# Swaps in an antibody Fv against the probable leucocin-A immunity protein

The target is the probable leucocin-A immunity protein of Leuconostoc gelidum.

Target sequence: MRKNNILLDDAKIYTNKLYLLLIDRKDDAGYGDICDVLFQVSKKLDSTKNVEALINRLVNYIRITASTNRIKFSKDEEAVIIELGVIGQKAGLNGQYMADFSDKSQFYSIFER

Starting Fv, numbered sequentially along each chain: VH: QVQLVQSGAEVKKPGASVKVSCKASGYDSILYKIHWVRQAPGQGLEWMGWINMYFGETNYAQKVQGRVTMTADTSTSTAYMDLRSLRSDDTAVYYCARLRRGSDKIVWGQGTTVTVSS VL: DIVMTQTPLSLSVTPGQPASISCKSSQSLEDSNGLDNLYWYLQKPGQPPQLLIYEASNRASGVPDRFSGSGSGTDFTLKISRVEAEDVGIYYCMQYLGLYVTFGQGTKVEIK

Predicted starting complex, target first:
Amino acid sequence: MRKNNILLDDAKIYTNKLYLLLIDRKDDAGYGDICDVLFQVSKKLDSTKNVEALINRLVNYIRITASTNRIKFSKDEEAVIIELGVIGQKAGLNGQYMADFSDKSQFYSIFER
Amino acid sequence: QVQLVQSGAEVKKPGASVKVSCKASGYDSILYKIHWVRQAPGQGLEWMGWINMYFGETNYAQKVQGRVTMTADTSTSTAYMDLRSLRSDDTAVYYCARLRRGSDKIVWGQGTTVTVSS
Amino acid sequence: DIVMTQTPLSLSVTPGQPASISCKSSQSLEDSNGLDNLYWYLQKPGQPPQLLIYEASNRASGVPDRFSGSGSGTDFTLKISRVEAEDVGIYYCMQYLGLYVTFGQGTKVEIK
């Protein structure tokens, strides 16, 4: 199996798993925004040119949004976010410094509402 | 706003299968888990599992593991629960539900009576 | 699995008198945010369950203020300050802390 296919498969698995852990709290402050972003990322994973950069932006968004809203993730939720972080770290420093990690709109196309 | 509408009553013989449907109305309904809960006559509520409709991921209760399959059709916003190798103690009302944490936005279907008799 | 134990299993109540139902869990229902994932339902005859209380103490929309929930961790209580005829049915506690759900056995409330 090619290395890129394994990375994409893992990104899908962990993105979907985190979504499933969080979706029941969608109405709570911060959780809704995180779930919306998780869903958009899951839709884009098969078509993105750079899985690592997308996941890096996702993880940073999750951490900032959770901090802002005082969300404390469970042990199971933290484990998944850490696995996503491993994937995102492969993007390197350029992926980290080129985005406003607090901006939800970075995960939506210009043609989405 | 959100409604869950279930398929009609079923009468089955032991050893048969039953497939109950649960159609979710309202936009964004495919984003959530649909839980299945059953209640035998005169008995309490028994959780059977859930499916997330969009991703197709499932989680089954231990007691029904191996006999149940939950599926979904996102184009019709419909979840399905298929219970195989029916026994008389599978006679129950089967509910679908959209459960939530941290809010009162919980919705139950009207229930589907399944009777298993020889 | 988290086991939910209700007591009593049956109550006969004079109209206008209070009622109290206990629910105990085999494990703490407190999540990482300090919230108790305990829910109370009323099931009237022939109907699906109706949510009364979410997160141990919050009344659902439209639920009369004679219903109140309290407790934390493993010990929870539903109180009805003044029982009315429409409150007849079976009351269930439910836990939804993680990825699975368990219910208490139910408490049948009748008017005597």
């Amino acid at each position: 199996m090619r290395k890129n296919n394994i990375l994409l498969d893992d990104a899908k698995i962990y993105t979907n798993k985190l979504y499933l852990l969080l979706i029941d709290r969608k109405d709570d402050a911060g959780y809704g925004d995180i779930c919306d972003v998780l869903f958009q990322v899951s839709k884009k994973l098969d078509s993105t040119k750079n899985v690592e950069a997308l996941i890096n932006r996702l993880v940073n968004y999750i951490r900032i949004t959770a901090s802002t809203n005082r969300i404390k993730f469970s042990k199971d939720e933290e484990a998944v976010i850490i696995e996503l972080g491993v994937i995102g770290q492969k993007a390197g420093l350029n992926g980290q410094y080129m985005a406003d990690f607090s901006d939800k709109s970075q995960f939506y196309s210009i043609f989405e509402r | 706003q959100v409604q869950l509408v279930q398929s009609g009553a079923e009468v089955k013989k032991p050893g048969a299968s039953v497939k109950v449907s649960c159609k979710a109305s309202g936009y964004d309904s495919i984003l959530y888990k649909i839980h299945w809960v059953r209640q035998a006559p005169g008995q309490g509520l028994e959780w059977m599992g859930w499916i997330n409709m969009y991703f197709g991921e499932t989680n089954y209760a231990q007691k029904v593991q191996g006999r149940v399959t939950m599926t979904a059709d996102t184009s019709t916003s419909t979840a399905y629960m298929d219970l195989r190798s029916l026994r008389s103690d599978d006679t129950a009302v089967y509910y679908c539900a959209r459960l939530r944490r941290g809010s009162d936005k919980i919705v139950w279907g009207q229930g589907t009576t399944v009777t298993v008799s020889s | 699995d988290i086991v939910m134990t209700q007591t009593p299993l049956s109550l006969s109540v004079t109209p206008g008198q209070p009622a109290s139902i206990s629910c105990k869990s085999s494990q703490s229902l407190e999540d990482s945010n300090g919230l108790d994932n305990l829910y109370w339902y009323l099931q009237k005859p022939g109907q699906p369950p109706q949510l009364l209380i979410y997160e141990a103490s919050n009344r659902a929309s439209g639920v009369p203020d004679r219903f109140s929930g309290s407790g934390s961790g493993t010990d929870f209580t539903l109180k009805i300050s003044r029982v009315e005829a429409e409150d007849v049915g079976i009351y269930y506690c439910m836990q939804y802390l993680g990825l699975y759900v368990t219910f208490g056995q139910g408490t049948k409330v009748e008017i005597k």

All structures and binding effects described here are computed, not measured.

## 1. VH F55→L

With VH F55→L, predicted affinity is far lower than for the starting Fv, which remains the working design. This CDR-H2 phenylalanine lies against target N16, Y19, F39 and S42, whereas the leucine candidate cannot be placed reliably. A broad ring probably covers this helical surface better than a smaller, branched side chain.

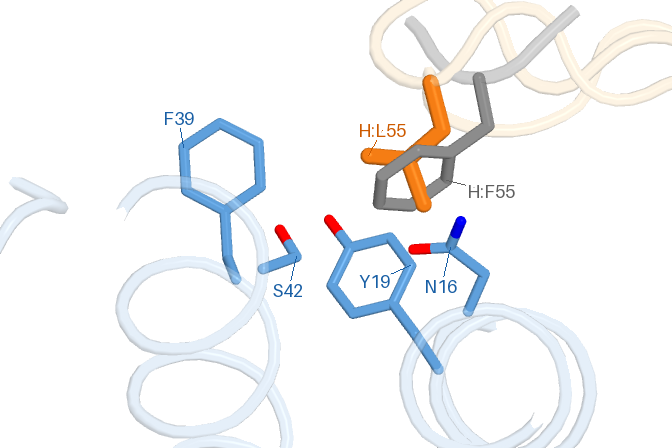
VH F55→L with target N16, Y19, F39 and S42, showing the old side chain in gray, the new in orange and target residues in blue. Only one of the repeated predictions is pictured each time, with dashes for its possible hydrogen bonds; the description keeps to bonds found in a majority of the models.

## 2. VL S32→D

The swap VL S32→D is predicted to be deleterious. The CDR-L1 serine hydrogen-bonds to the target backbone at K72 and S74. Aspartate keeps the S74 bond and touches K72 and F73, but loses the K72 bond, perhaps because its carboxylate cannot donate a hydrogen bond as a hydroxyl can.

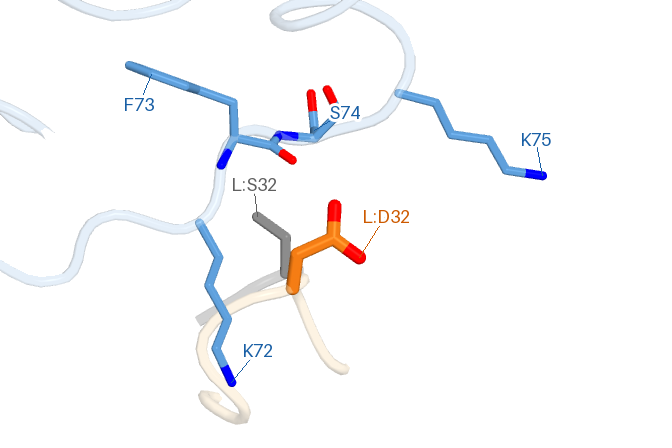
VL S32→D beside target K72, F73, S74 and K75.

## 3. VH K105→Y

After VH K105→Y, the modelled interaction gets much weaker. The CDR-H3 lysine forms a salt bridge with target D27, and no dependable complex emerges with tyrosine. An uncharged ring cannot replace that pairing, which suggests that the positive charge matters.

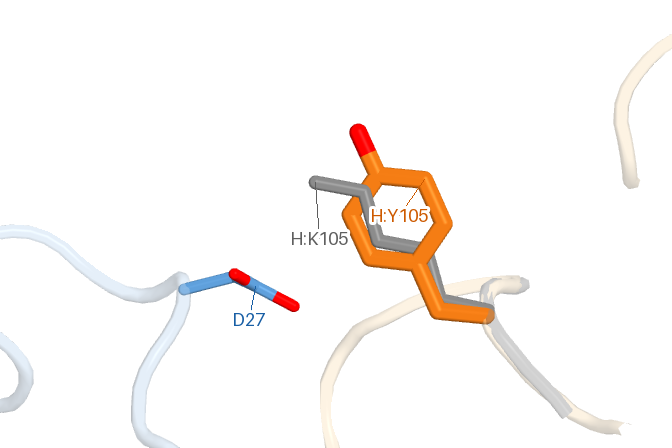
VH K105→Y beside target D27.

## 4. VH S103→H

VH S103→H is predicted to be neutral and is not kept. Serine in this CDR-H3 position only grazes target D27, while histidine rests against it and forms a hydrogen bond. The added contact brings no evident benefit, possibly because VH K105 already engages that carboxylate.

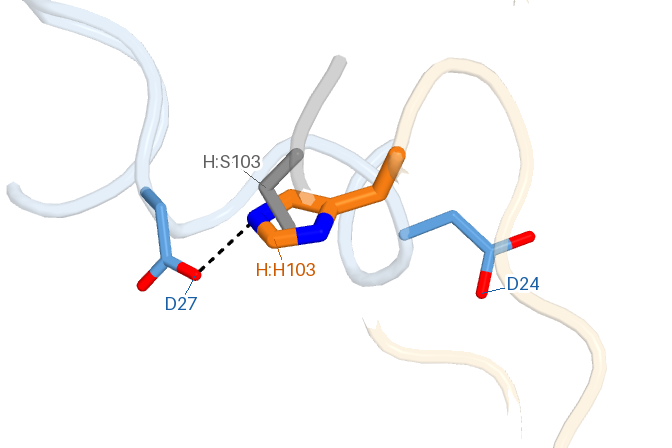
VH S103→H with target D24 and D27.

## 5. VH Y54→I

For VH Y54→I, predicted affinity is much lower. The CDR-H2 tyrosine leans on target F39, and with isoleucine the binding arrangement becomes uncertain. Contact between aromatic rings may provide a fit that the shorter aliphatic side chain cannot reproduce.

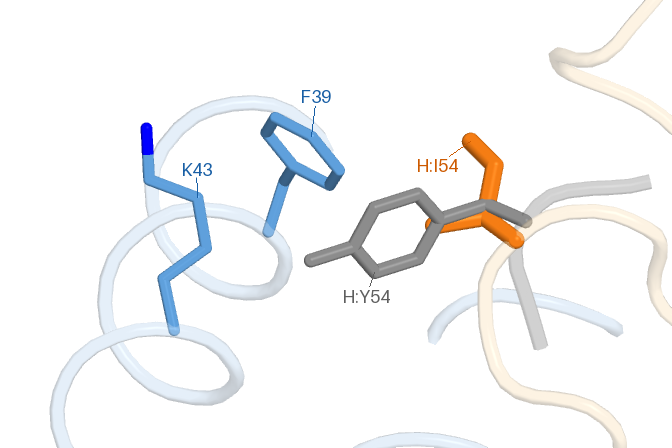
VH Y54→I near target F39 and K43.

## 6. VH Y32→M

VH Y32→M makes the modelled interaction far weaker. This CDR-H1 tyrosine sits against target I23, while the methionine candidate has no trustworthy placement. Methionine is also suited to nonpolar contact, so the ring's shape or its hydroxyl may be what is missed.

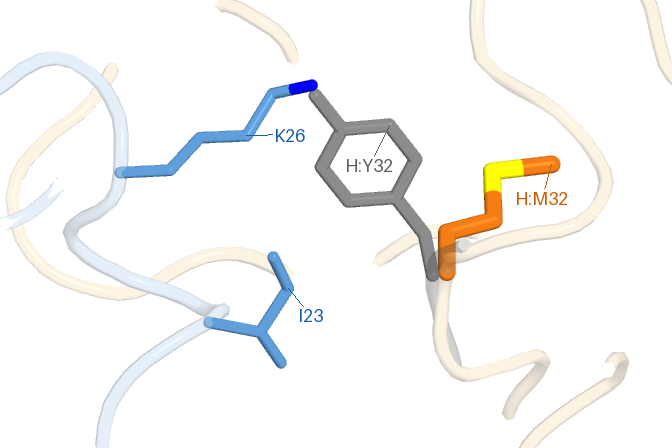
VH Y32→M near target I23 and K26.

## 7. VH Y54→I + VH F55→T

The pair VH Y54→I + VH F55→T is predicted to be strongly deleterious. It removes both CDR-H2 rings from the patch around target F39, leaving no reliable complex. The isoleucine swap is already damaging alone, so the threonine's share is unknown.

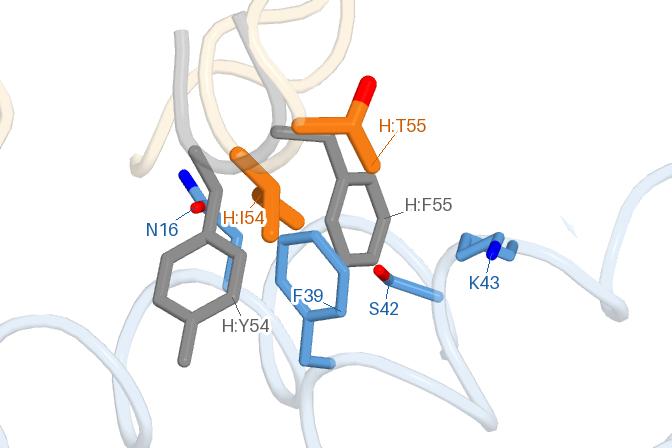
VH Y54→I + VH F55→T with target N16, F39, S42 and K43, the old binder overlaid on the new pose.

## 8. VH K33→M

With VH K33→M, predicted affinity is about the same, and lysine stays. The CDR-H1 lysine forms a salt bridge with target D24 and a hydrogen bond to the target L20 backbone, whereas methionine touches target I23. VH R101 takes over both polar interactions in this candidate, which may offset the loss.

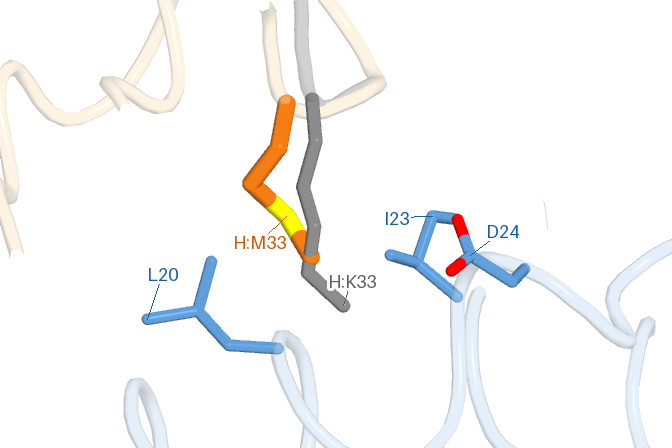
VH K33→M among target L20, I23 and D24.

## 9. VH L99→N + VH R100→H

Under VH L99→N + VH R100→H, the modelled interaction gets much weaker. In CDR-H3, the leucine only brushes target D24, while the arginine forms a salt bridge with target D27. The candidate's placement is doubtful. Lost charge or an altered loop shape could be responsible, and the two swaps cannot be separated.

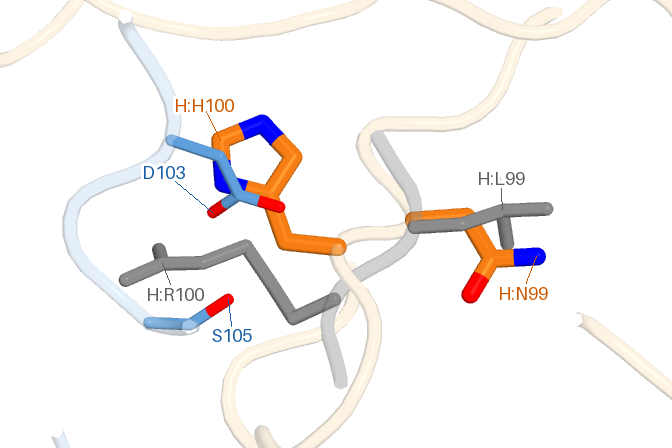
VH L99→N + VH R100→H with target D103 and S105, the old binder overlaid on the new pose.

## 10. VH F55→L + VL D31→R

Combining VH F55→L + VL D31→R gives far lower predicted affinity, with no dependable binding geometry. Besides losing the CDR-H2 ring, the candidate replaces the CDR-L1 salt-bridge partner of target R25 with a positive residue. Repulsion is plausible, but the VH swap alone suffices for a large loss.

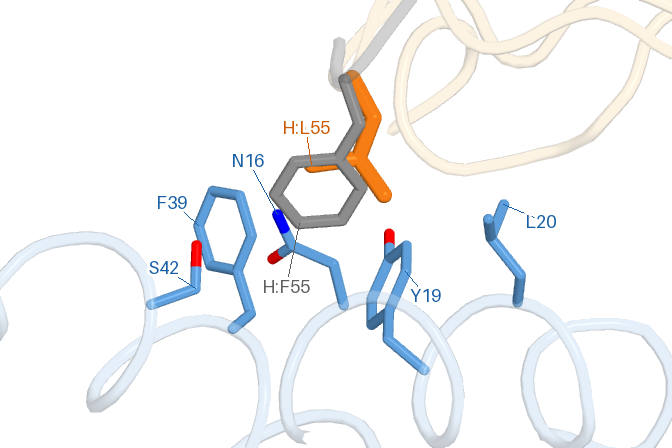
VH F55→L with target N16, Y19, L20, F39 and S42.

## 11. VH Y32→W

VH Y32→W is predicted to be highly deleterious. Tryptophan preserves the aromatic character of the residue that meets target I23, yet the complex cannot be modelled with confidence. Since methionine also fares badly, the site seems to need something close to tyrosine's size and shape.

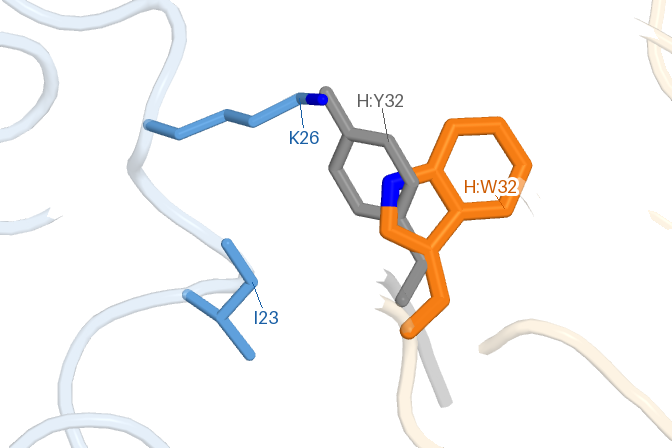
VH Y32→W near target I23 and K26.

## 12. VH S103→Q

VH S103→Q leaves the modelled interaction essentially unchanged and is set aside. Despite its longer reach, glutamine makes only glancing contact with target D27, as serine does. Together with the histidine result, this suggests a position tolerant of different polar side chains.

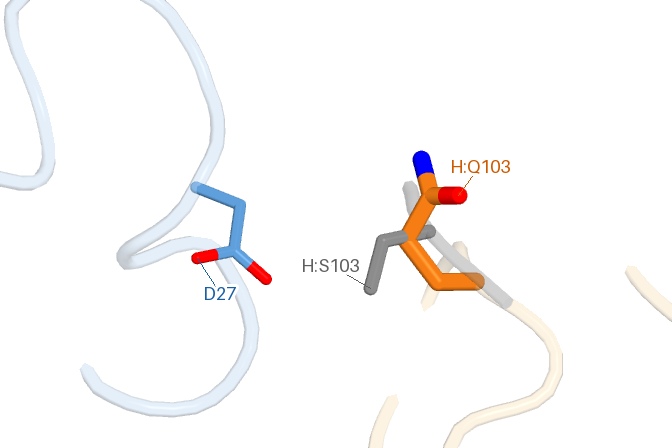
VH S103→Q beside target D27.

## 13. VH G102→S

With VH G102→S, the modelled interaction gets stronger, and the candidate becomes the working design. The CDR-H3 glycine scarcely reaches target R25, whereas serine hydrogen-bonds to target D28. A small hydroxyl is a good partner for a carboxylate, and this gain apparently outweighs a lost bond between VH R101 and the target L21 backbone.

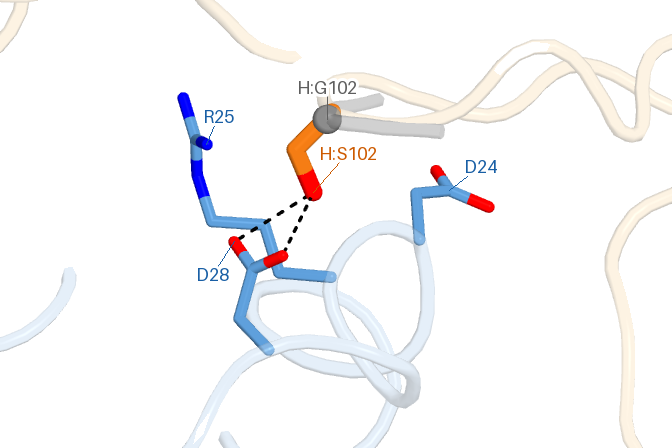
VH G102→S with target D24, R25 and D28.

## 14. VH R100→M

On the new working design, VH R100→M is predicted to be neutral and is not adopted. Arginine's salt bridge with target D27 gives way to methionine resting on target D24. Elsewhere, VH R101 gains a salt bridge with target D24, and VL D31 loses its pairing with target R25. These changes may roughly cancel.

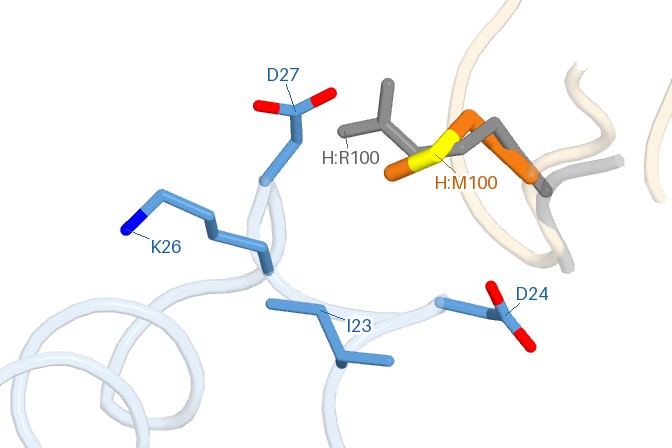
VH R100→M among target I23, D24, K26 and D27.

## 15. VH F55→T + VH R100→N

For VH F55→T + VH R100→N, predicted affinity is much lower. The swaps remove the ring next to target Y19 and a charge paired with target D27, and the new contacts are uncertain. Earlier single swaps point toward the missing ring, although neither threonine nor asparagine is tested alone.

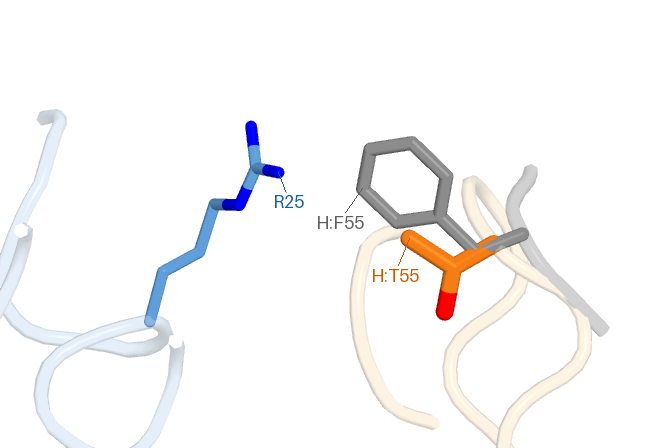
VH F55→T with target R25, the old binder overlaid on the new pose.

## 16. VH R101→K

VH R101→K is predicted to be beneficial and joins the working design. Like arginine, this CDR-H3 lysine makes a main-chain hydrogen bond with target D24 and lies along D24 and R25, but its charge no longer sits close to R25. Reduced repulsion may contribute, although similar relief brings no net gain in candidates 4, 8 and 12.

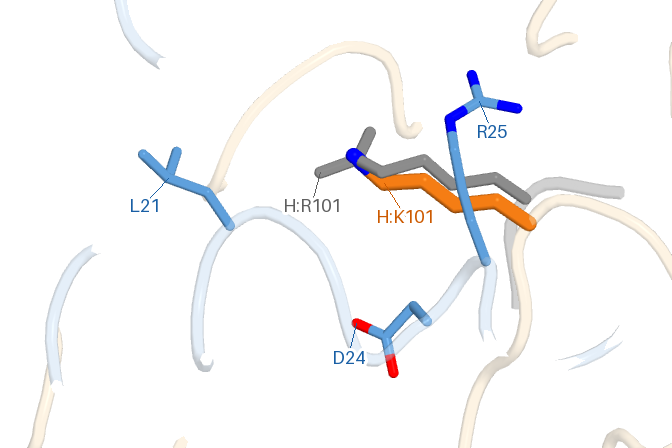
VH R101→K with target L21, D24 and R25.

## 17. VH L31→K + VH R100→M

With VH L31→K + VH R100→M, predicted affinity is slightly higher, and both swaps are carried forward. The CDR-H1 lysine retains leucine's backbone hydrogen bond to target Y19 and its contact with target F39. Methionine again trades the salt bridge with target D27 for contact with D24. VH K33, S102 and K105 add packing along target D24, R25 and D27, while VH F55 loses touch with target F39. Neither swap can be credited alone.

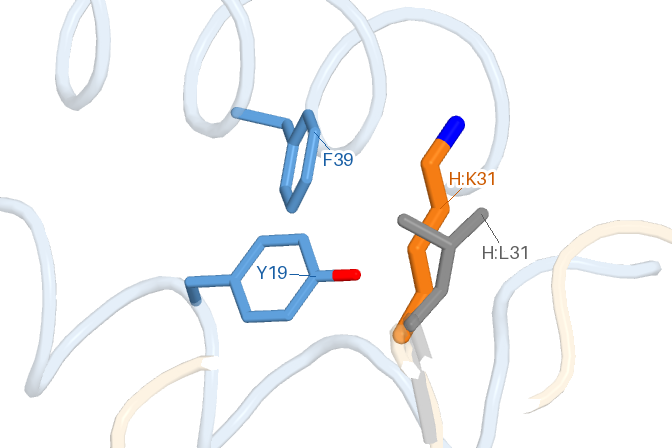
VH L31→K near target Y19 and F39.

## 18. VH K31→L

The reversal VH K31→L is predicted to be neutral, so the working design keeps lysine. Both residues bond to target Y19 through their backbone and lie against target F39. Lysine's hydrocarbon stem probably does the same job as leucine, with little contribution from its charge.

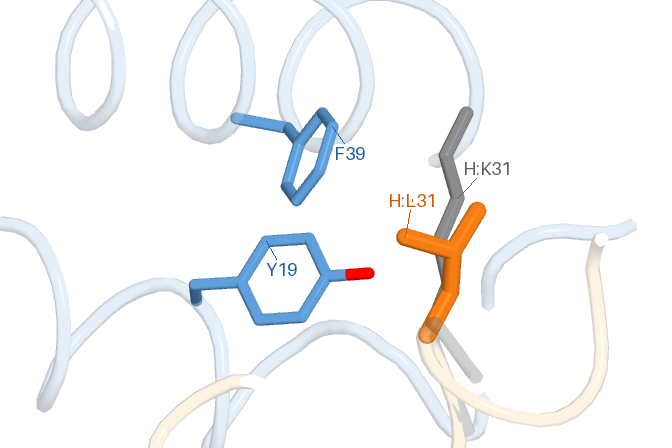
VH K31→L near target Y19 and F39.

## 19. VL S32→I

After VL S32→I, the modelled interaction gets weaker, and serine stays. Isoleucine spreads across target K72, F73 and S74 but forfeits the hydrogen bonds to the K72 and S74 backbone. As with aspartate, extra surface contact seems unable to replace the hydroxyl's bonding.

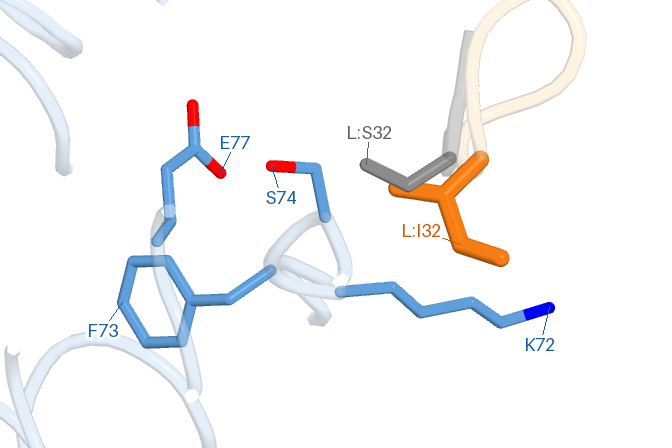
VL S32→I beside target K72, F73, S74 and E77.

## The resulting design

The best design is candidate 17, which carries VH L31→K + VH R100→M + VH R101→K + VH G102→S. Its predicted affinity is far higher than that of the starting Fv, and its interface is modelled with confidence.

Final sequence: VH: QVQLVQSGAEVKKPGASVKVSCKASGYDSIKYKIHWVRQAPGQGLEWMGWINMYFGETNYAQKVQGRVTMTADTSTSTAYMDLRSLRSDDTAVYYCARLMKSSDKIVWGQGTTVTVSS VL: DIVMTQTPLSLSVTPGQPASISCKSSQSLEDSNGLDNLYWYLQKPGQPPQLLIYEASNRASGVPDRFSGSGSGTDFTLKISRVEAEDVGIYYCMQYLGLYVTFGQGTKVEIK

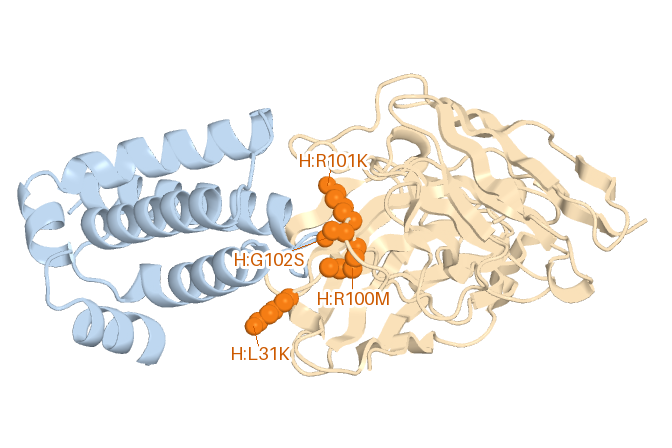
The whole final complex, with the target in pale blue, the binder in pale orange and side chains that differ from the start as orange spheres.

## What this target wants from a binder

On the target's helices, the predictions favor aromatic side chains of a particular shape: VH F55 against target N16, Y19 and S42, VH Y54 against target F39, and VH Y32 against target I23. Every candidate that alters one of these has much lower predicted affinity.

Along the charged target loop from D24 to D28, they favor lysine at VH 105 to pair with D27, serine at VH 102 to bond with D28, and lysine over arginine at VH 101 beside R25. Not every salt bridge appears essential, since methionine is tolerated at VH 33 and VH 100. VH 31 accepts leucine or lysine, and VH 103 accepts serine, histidine or glutamine. At the target backbone around K72 and S74, the preferred partner is the small hydroxyl of VL S32.

The predictions argue against replacing the CDR-H2 rings with smaller side chains, exchanging VH Y32 even for a larger aromatic, putting tyrosine in place of VH K105, or giving up the hydrogen bonds of VL S32 for charge or bulk.